# Nanobody variants against an HPr domain-containing protein

The target is an HPr domain-containing protein from Eubacteriales: MTFYVKLNEINDVYKLVETLLAFNGEVDMTSGRYTVDGRSILGIFSLDLRKPVKVTLHKGQGEDADKGMDALMEKLKPFLCDPE

The starting nanobody, numbered sequentially like the target: QVQLQESGGGLVQAGGSLRLSCAASGGISSFIAMAWFRQAPGKAREFAAGILSSGDGTDYEDSVKGRFTISRDNAKNTMYLQMNSLKPEDTAVYYCAARANIHYDGIGPEGWANYWGKGTQVTVSS

In silico complex, binder last:
Amino acid sequence: MTFYVKLNEINDVYKLVETLLAFNGEVDMTSGRYTVDGRSILGIFSLDLRKPVKVTLHKGQGEDADKGMDALMEKLKPFLCDPE
Amino acid sequence: QVQLQESGGGLVQAGGSLRLSCAASGGISSFIAMAWFRQAPGKAREFAAGILSSGDGTDYEDSVKGRFTISRDNAKNTMYLQMNSLKPEDTAVYYCAARANIHYDGIGPEGWANYWGKGTQVTVSS
């Protein structure tokens, strides 16, 4: 699943990453040609955070891979934005 | 006015240890993060270890995880990298980096920080 987020201050990054730690799977964050682990706060600083950042969720393995997705998406709402 | 000065590099045998220091002049409390990057001969500069201003958030490149420990002393405006169980593959110039703002117009590894030190050589012989 793919969506865009806007990170205006450092606390946005802390809260977004904390929220994404609950996701069962891999999280990629992309800006231009650079893709980083979306759960690595320090890696995220390699991206151009002045612009919306593309987030891609890769669901993990297991019987409960989809469990909690609605709750996760509700917690992500404060960060969501349109593409550039 | 921010200047970053690395120290503690040198030649060490494989399996040995070194402790790098990065002293920051001016106001270090305004940085949101600091890091160590390294550049081996003929290779791109790459992230090795980083620390958030809170001191609770650290991250490490996979190849150094468990061997390197990043820390910071806010009273001395100094960041440290304790490097244990050194391998010849750790041979590189190590750079101190400091990021002041969340919105910075650099991208990629070299765009990670507003301020960079001059680097200190670490050489690990087999």

All complexes here are modeled, so the structures and binding outcomes are predictions rather than measurements.

## CDR3 and the target from Leu42 to Arg50

The first mutation, I107E, replaces a CDR3 isoleucine that lies against the target's Asp48. The variant is a better predicted binder and becomes the running best. Glu107 rests against the target's Tyr34, and the binder's Asp105 now reaches target Arg50. A polar side chain may suit these fairly polar surroundings better than a hydrocarbon.

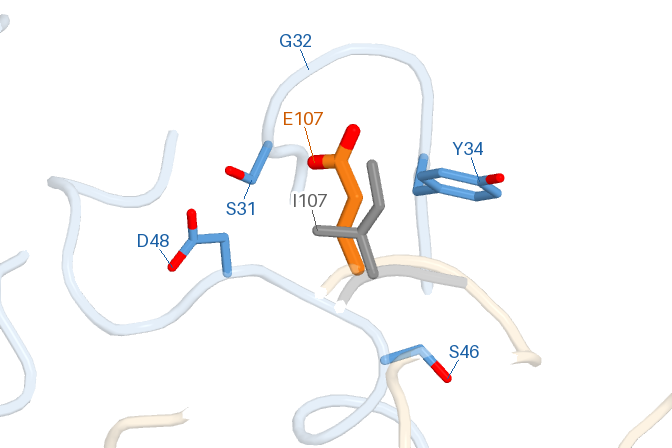
I107E, with the old side chain gray, the new one orange, and target residues including Tyr34, Ser46 and Asp48 blue. Only one of the repeated predictions is pictured each time, with dashes for its possible hydrogen bonds; the text follows the consensus of the predictions, so the two can differ.

Next come H103Y and D105P together. The binder's His103 hydrogen-bonds to the backbone of target Leu7 and Leu49 and touches Asn8 and Arg50, while Asp105 forms a salt bridge with Arg50. The pair is computed to be unfavorable and is dropped. Tyr103 touches only Arg50, and Pro105 makes no lasting contact. Proline removes the charge and may reshape the loop, though the two effects cannot be separated here.

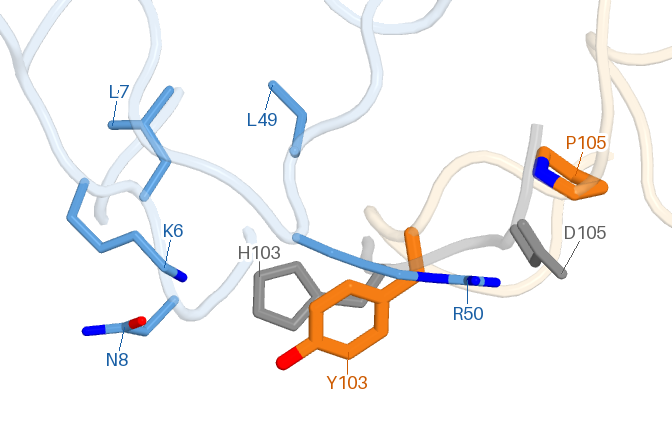
H103Y and D105P beside target Leu7, Asn8, Leu49 and Arg50.

W112F alters a CDR3 tryptophan that covers the target's helical Leu42, Phe45 and Ser46 and hydrogen-bonds to the Leu42 backbone. This variant is predicted to bind worse, and the model cannot place it reliably. Phenylalanine is smaller and lacks the indole NH, so both coverage and the hydrogen bond probably matter.

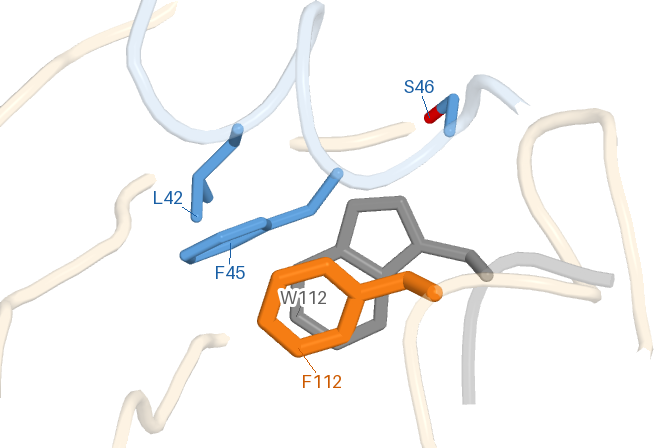
W112F with target Leu42, Phe45 and Ser46.

Y104T shrinks a binder side chain that only grazes target Asp48 and Arg50. By the model, the variant is more likely to bind, and it becomes the running best. Thr104 itself just brushes Arg50. Elsewhere, the binder's Ile32 gains contact with target Ile10 and Glu107 approaches the like-charged Asp48, while His103 loses Leu7 and Asn8 and Asp105 lies less closely against Arg50. These mixed shifts do not explain the gain.

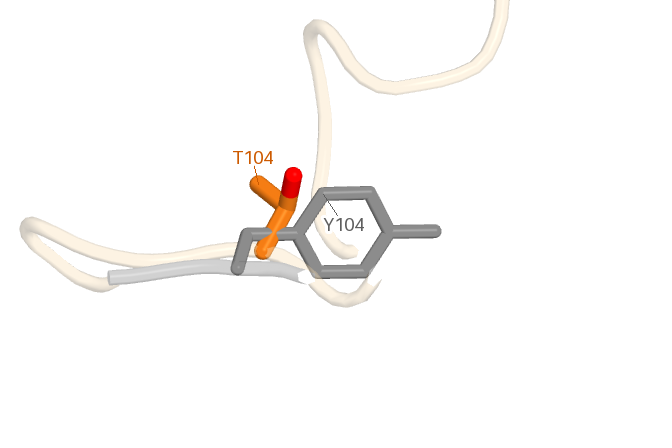
Y104T, with no target residue near enough to draw.

In I102L, the outgoing binder isoleucine sits against target Glu9, Ile10 and Leu49. Predicted binding is about the same, so Ile102 stays. Leucine keeps those neighbors and adds Asn8, suggesting that the exact branching matters little.

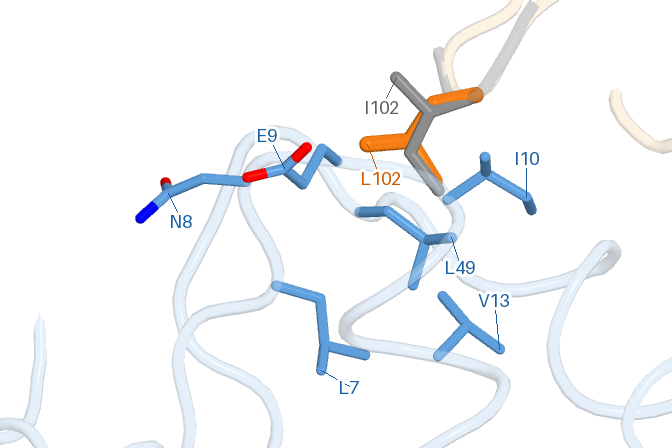
I102L among target Asn8, Glu9, Ile10 and Leu49.

T104S removes a methyl group from the binder threonine that brushes target Arg50. The result is a poorer predicted binder, and threonine is kept. Serine is just as peripheral, but neighboring His103 loses contact with target Leu49. Since threonine outperforms both tyrosine and serine, its compact, branched shape may help set the loop's conformation.

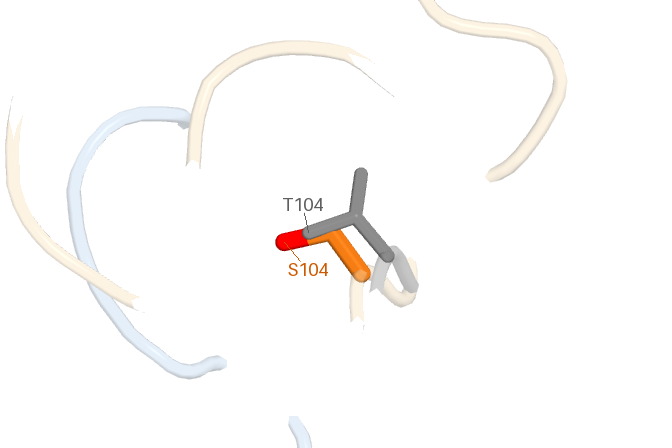
T104S, shown with no target residue in drawing range.

## The CDRs around Leu42, Phe45 and Tyr34

L52G strips away the CDR2 leucine that nestles against target Ile41 and Leu42. The variant is predicted to bind far worse. Glycine holds no stable contact, and the binder's Asp59 also comes away from Leu42. This hydrophobic patch apparently needs a side chain to cover it.

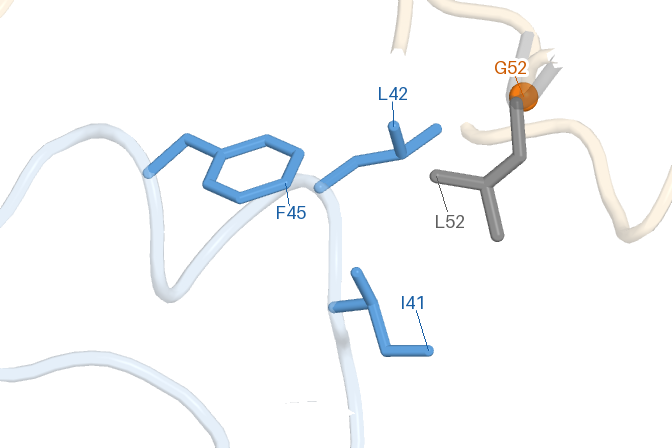
L52G facing target Ile41, Leu42 and Phe45.

Another variant combines L52V, at that same leucine, with I32K, at a CDR1 isoleucine touching target Ile10 and Phe45. It is less likely to bind, by the model, and neither mutation is kept. Val52 retains Ile41 and Leu42 and adds target Tyr14. Lys32 keeps Ile10 and hydrogen-bonds to Tyr14 through its backbone, but loses Phe45. The binder's Asp59 and His103 also give up contacts with Leu42 and Leu49, respectively. Either the shorter side chain or a charge beside hydrophobic surface could be responsible.

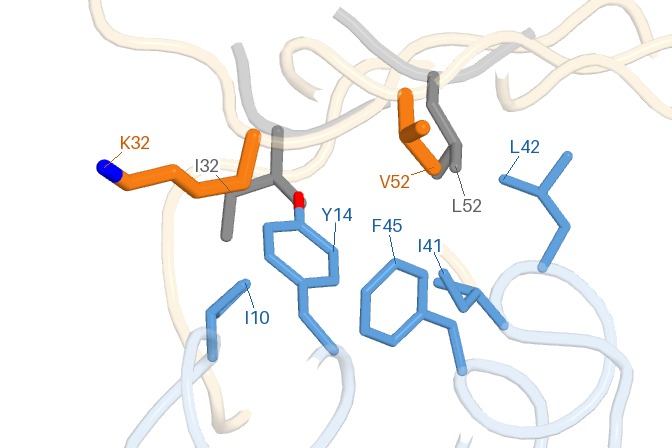
L52V and I32K with target Ile10, Tyr14, Ile41, Leu42 and Phe45.

E107L replaces the CDR3 glutamate lying against target Tyr34 and Asp48. The mutation is computed to be unfavorable, so Glu107 remains. Leucine touches only Asp48. Removing a like-charge pairing might have been expected to help, but leucine, like the original isoleucine, seems less suited to this spot than a polar residue.

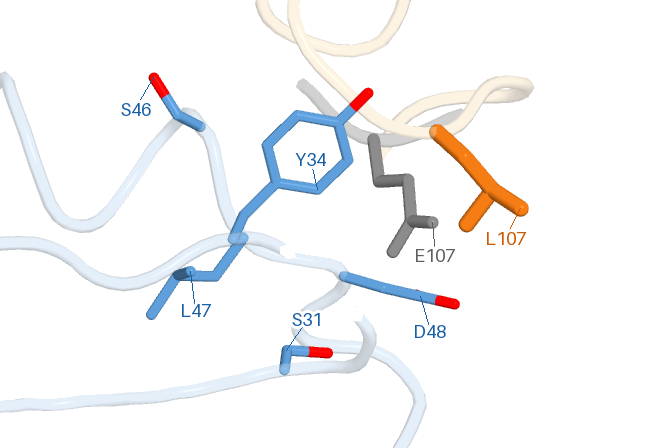
E107L near target Tyr34, Leu47 and Asp48.

G57S adds a side chain where CDR2 merely skims target Leu42. The variant is about as likely to bind, by the model, and is not carried forward. Ser57 stays at the margin, and new contacts from the binder's Leu52 to target Phe45 and Ser54 to target Tyr14 bring no evident benefit.

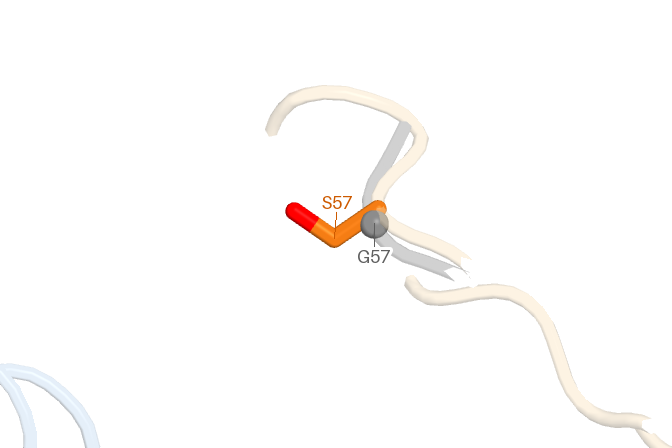
G57S, with no target residue close enough to show.

Next door, T58F enlarges another binder residue with only glancing contact to target Leu42. The mutation is computed to be neutral, and Thr58 stays. The ring engages Leu42 no more than threonine does, so its hydrophobic surface probably goes unused.

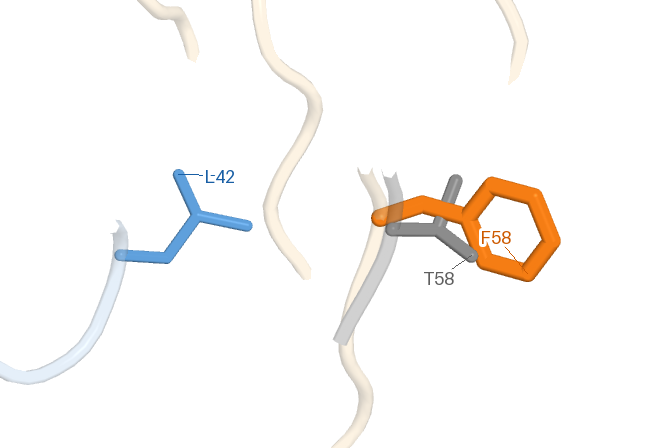
T58F beside target Leu42.

A33F puts a ring in place of the CDR1 alanine that sits directly against target Phe45. This is a far poorer predicted binder, with no dependable bound arrangement. The likely reason is crowding: where a methyl group already reaches Phe45, there is little room for a ring.

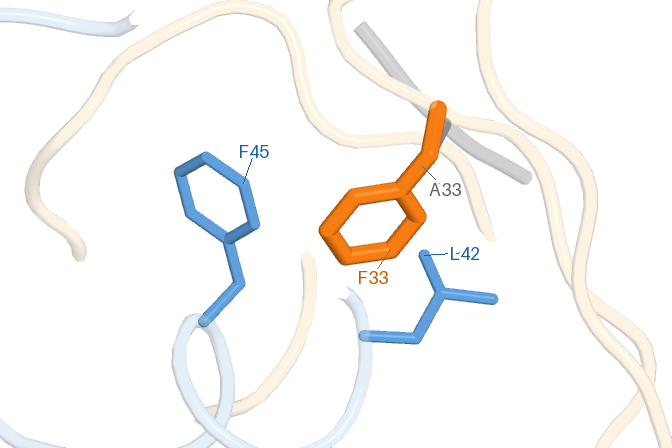
A33F with target Leu42 and Phe45.

L52I and W112K together change the binder leucine on target Ile41 and Leu42 and the tryptophan over Leu42, Phe45 and Ser46. The variant is much less likely to bind, by the model, and is discarded. No trustworthy complex emerges. Trading the indole for a charged chain on a hydrophobic patch is the natural suspect, given W112F, but Ile52 may contribute.

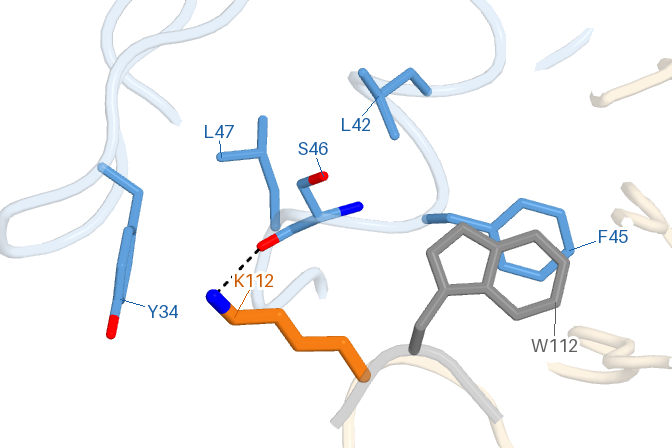
W112K with target residues including Leu42, Phe45 and Ser46.

## The rim around Lys6, Tyr14 and Asp48

I102N makes a polar residue of the binder isoleucine touching target Glu9, Ile10 and Leu49. Predicted binding is essentially unchanged, and isoleucine is retained. Asn102 keeps Glu9 and hydrogen-bonds to the backbone of target Leu7 and Asn8, which plausibly offsets the lost hydrophobic contact.

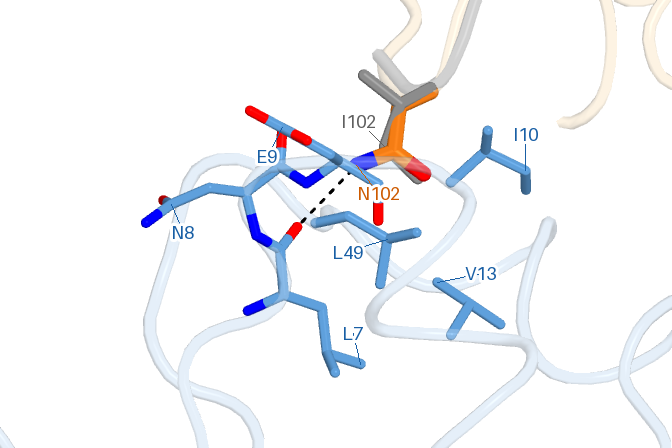
I102N among target Leu7, Asn8, Glu9, Ile10 and Leu49.

S54Y is paired with H103Y. In CDR2, Ser54 hardly reaches target Tyr14, and in CDR3, His103 now rests on target Leu49 and Arg50. The variant is predicted to bind better and takes over as the running best. Tyr54 lies against Tyr14, while Tyr103 keeps histidine's contacts and adds hydrogen bonds to target Lys6 and the Leu7 backbone. The binder's Ile102 trades Leu49 for Leu7 and Val13, and the Thr104 backbone hydrogen-bonds to Arg50. Both tyrosines plausibly help through their reach, but neither is tested alone. The earlier setback with Tyr103 may therefore reflect Pro105 or the different background.

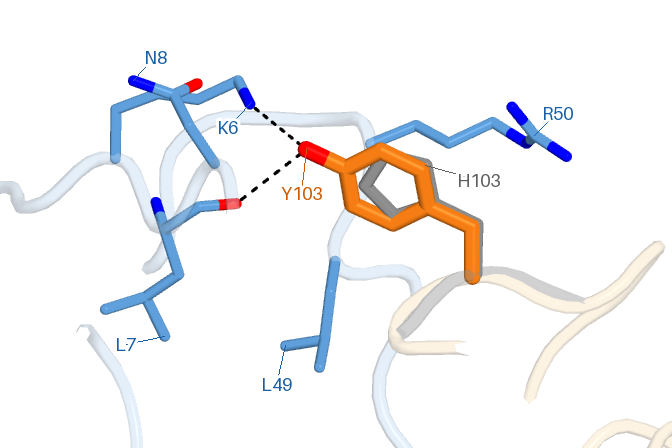
H103Y with target Lys6, Leu7, Leu49 and Arg50.

L52V returns alongside Y103E. The binder's Leu52 now touches target Phe45 as well as Ile41 and Leu42, and Tyr103 spans Lys6, Leu7, Leu49 and Arg50. The combination is computed to be unfavorable and is set aside. Valine loses Phe45. Glu103 forms a salt bridge with Lys6 but gives up the Leu7 hydrogen bond, while Asp105 loses its bridge to Arg50 and Ile102 slips from Leu7 and Val13 back to Leu49. The new ion pair apparently cannot offset the combined losses.

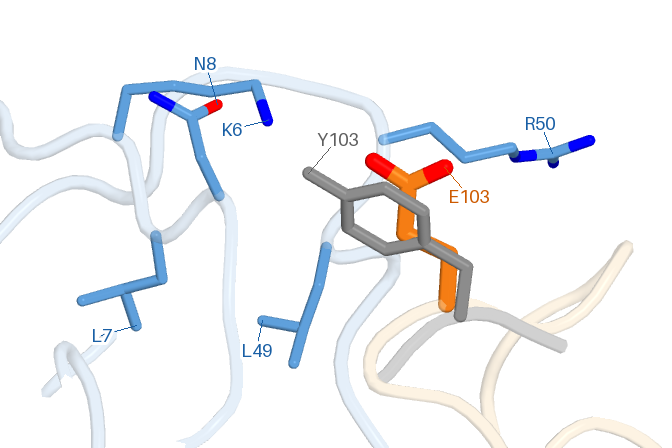
Y103E beside target Lys6, Leu7, Leu49 and Arg50.

I102T and Y103R alter adjacent CDR3 residues: the isoleucine along target Leu7 to Ile10 and Val13, and the tyrosine hydrogen-bonded to Lys6 and Leu7. The variant is predicted to bind far worse, and both mutations are dropped. Thr102 hydrogen-bonds to the Ile10 backbone but loses Leu7, Asn8 and Val13. Arg103 hydrogen-bonds to Asn8 and the backbone of Leu7 and Leu49, yet brings positive charge close to Lys6. Because position 102 tolerated leucine and asparagine earlier, repulsion is a plausible cause, though it is not isolated.

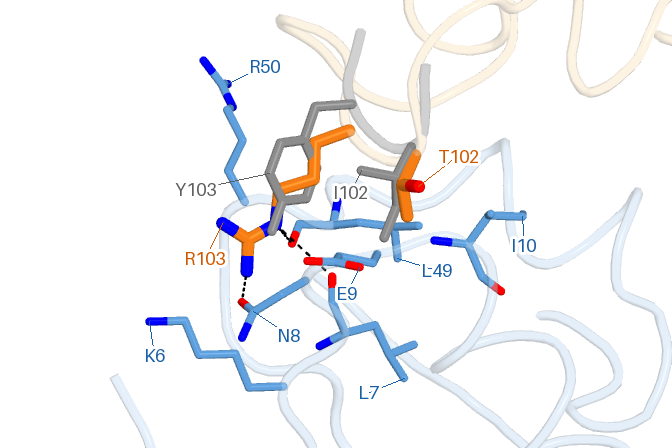
I102T and Y103R with target Lys6 through Ile10, Leu49 and Arg50.

E107L is tried on the current running best, where the binder's glutamate still touches target Tyr34 and Asp48. Again it gives a poorer predicted binder, and glutamate stays. This time leucine keeps both neighbors and adds Leu47, so lost contact cannot explain the result. A preference for polarity remains the simplest reading.

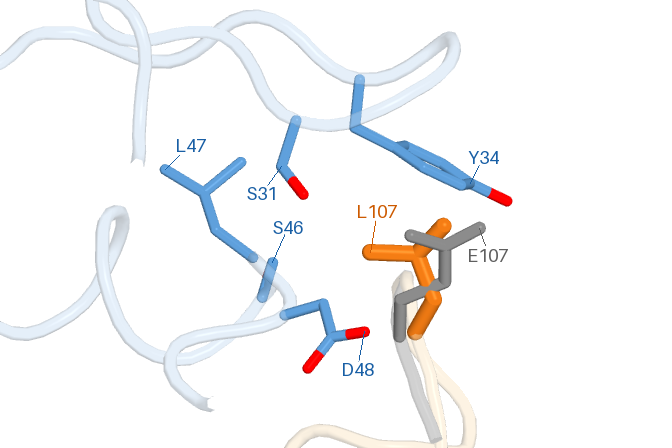
E107L with target Tyr34, Ser46, Leu47 and Asp48.

## The assembled interface

The best design overall carries S54Y, H103Y, Y104T and I107E. It is a far better predicted binder than the start, with moderate confidence in the modeled interface.

Its sequence is: QVQLQESGGGLVQAGGSLRLSCAASGGISSFIAMAWFRQAPGKAREFAAGILSYGDGTDYEDSVKGRFTISRDNAKNTMYLQMNSLKPEDTAVYYCAARANIYTDGEGPEGWANYWGKGTQVTVSS

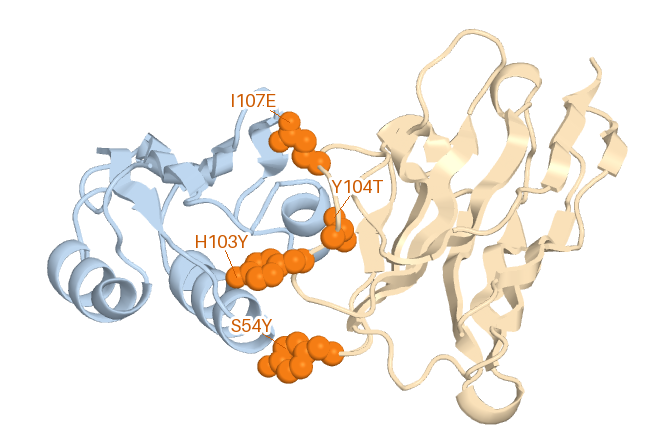
The whole final complex, with the target pale blue, the binder pale orange, and side chains that differ from the start as orange spheres.

The predictions favor close hydrophobic coverage of the target's Ile41, Leu42 and Phe45. On the binder, that means leucine at 52, a small residue at 33, and tryptophan at 112 with its hydrogen bond to the Leu42 backbone. Ile32 adds to this cover. Asp59, Arg99 and Gly108, all untested, supply hydrogen bonds to target Ser40, Phe45 and Ser46, respectively.

Around the rim, the model favors binder Tyr54 and Tyr103 as a pair, reaching target Tyr14 and Lys6, along with threonine at 104 and glutamate at 107. Asp105 keeps its salt bridge to target Arg50. Positions 57, 58 and 102 tolerate the single mutations tried, without gain.

The predictions argue against removing the side chain at 52, adding bulk at 33, replacing Trp112, or putting an aliphatic residue at 107. Lysine at 32, valine at 52, threonine at 102, a charge at 103 and proline at 105 are also suspect, though each appears only in combination.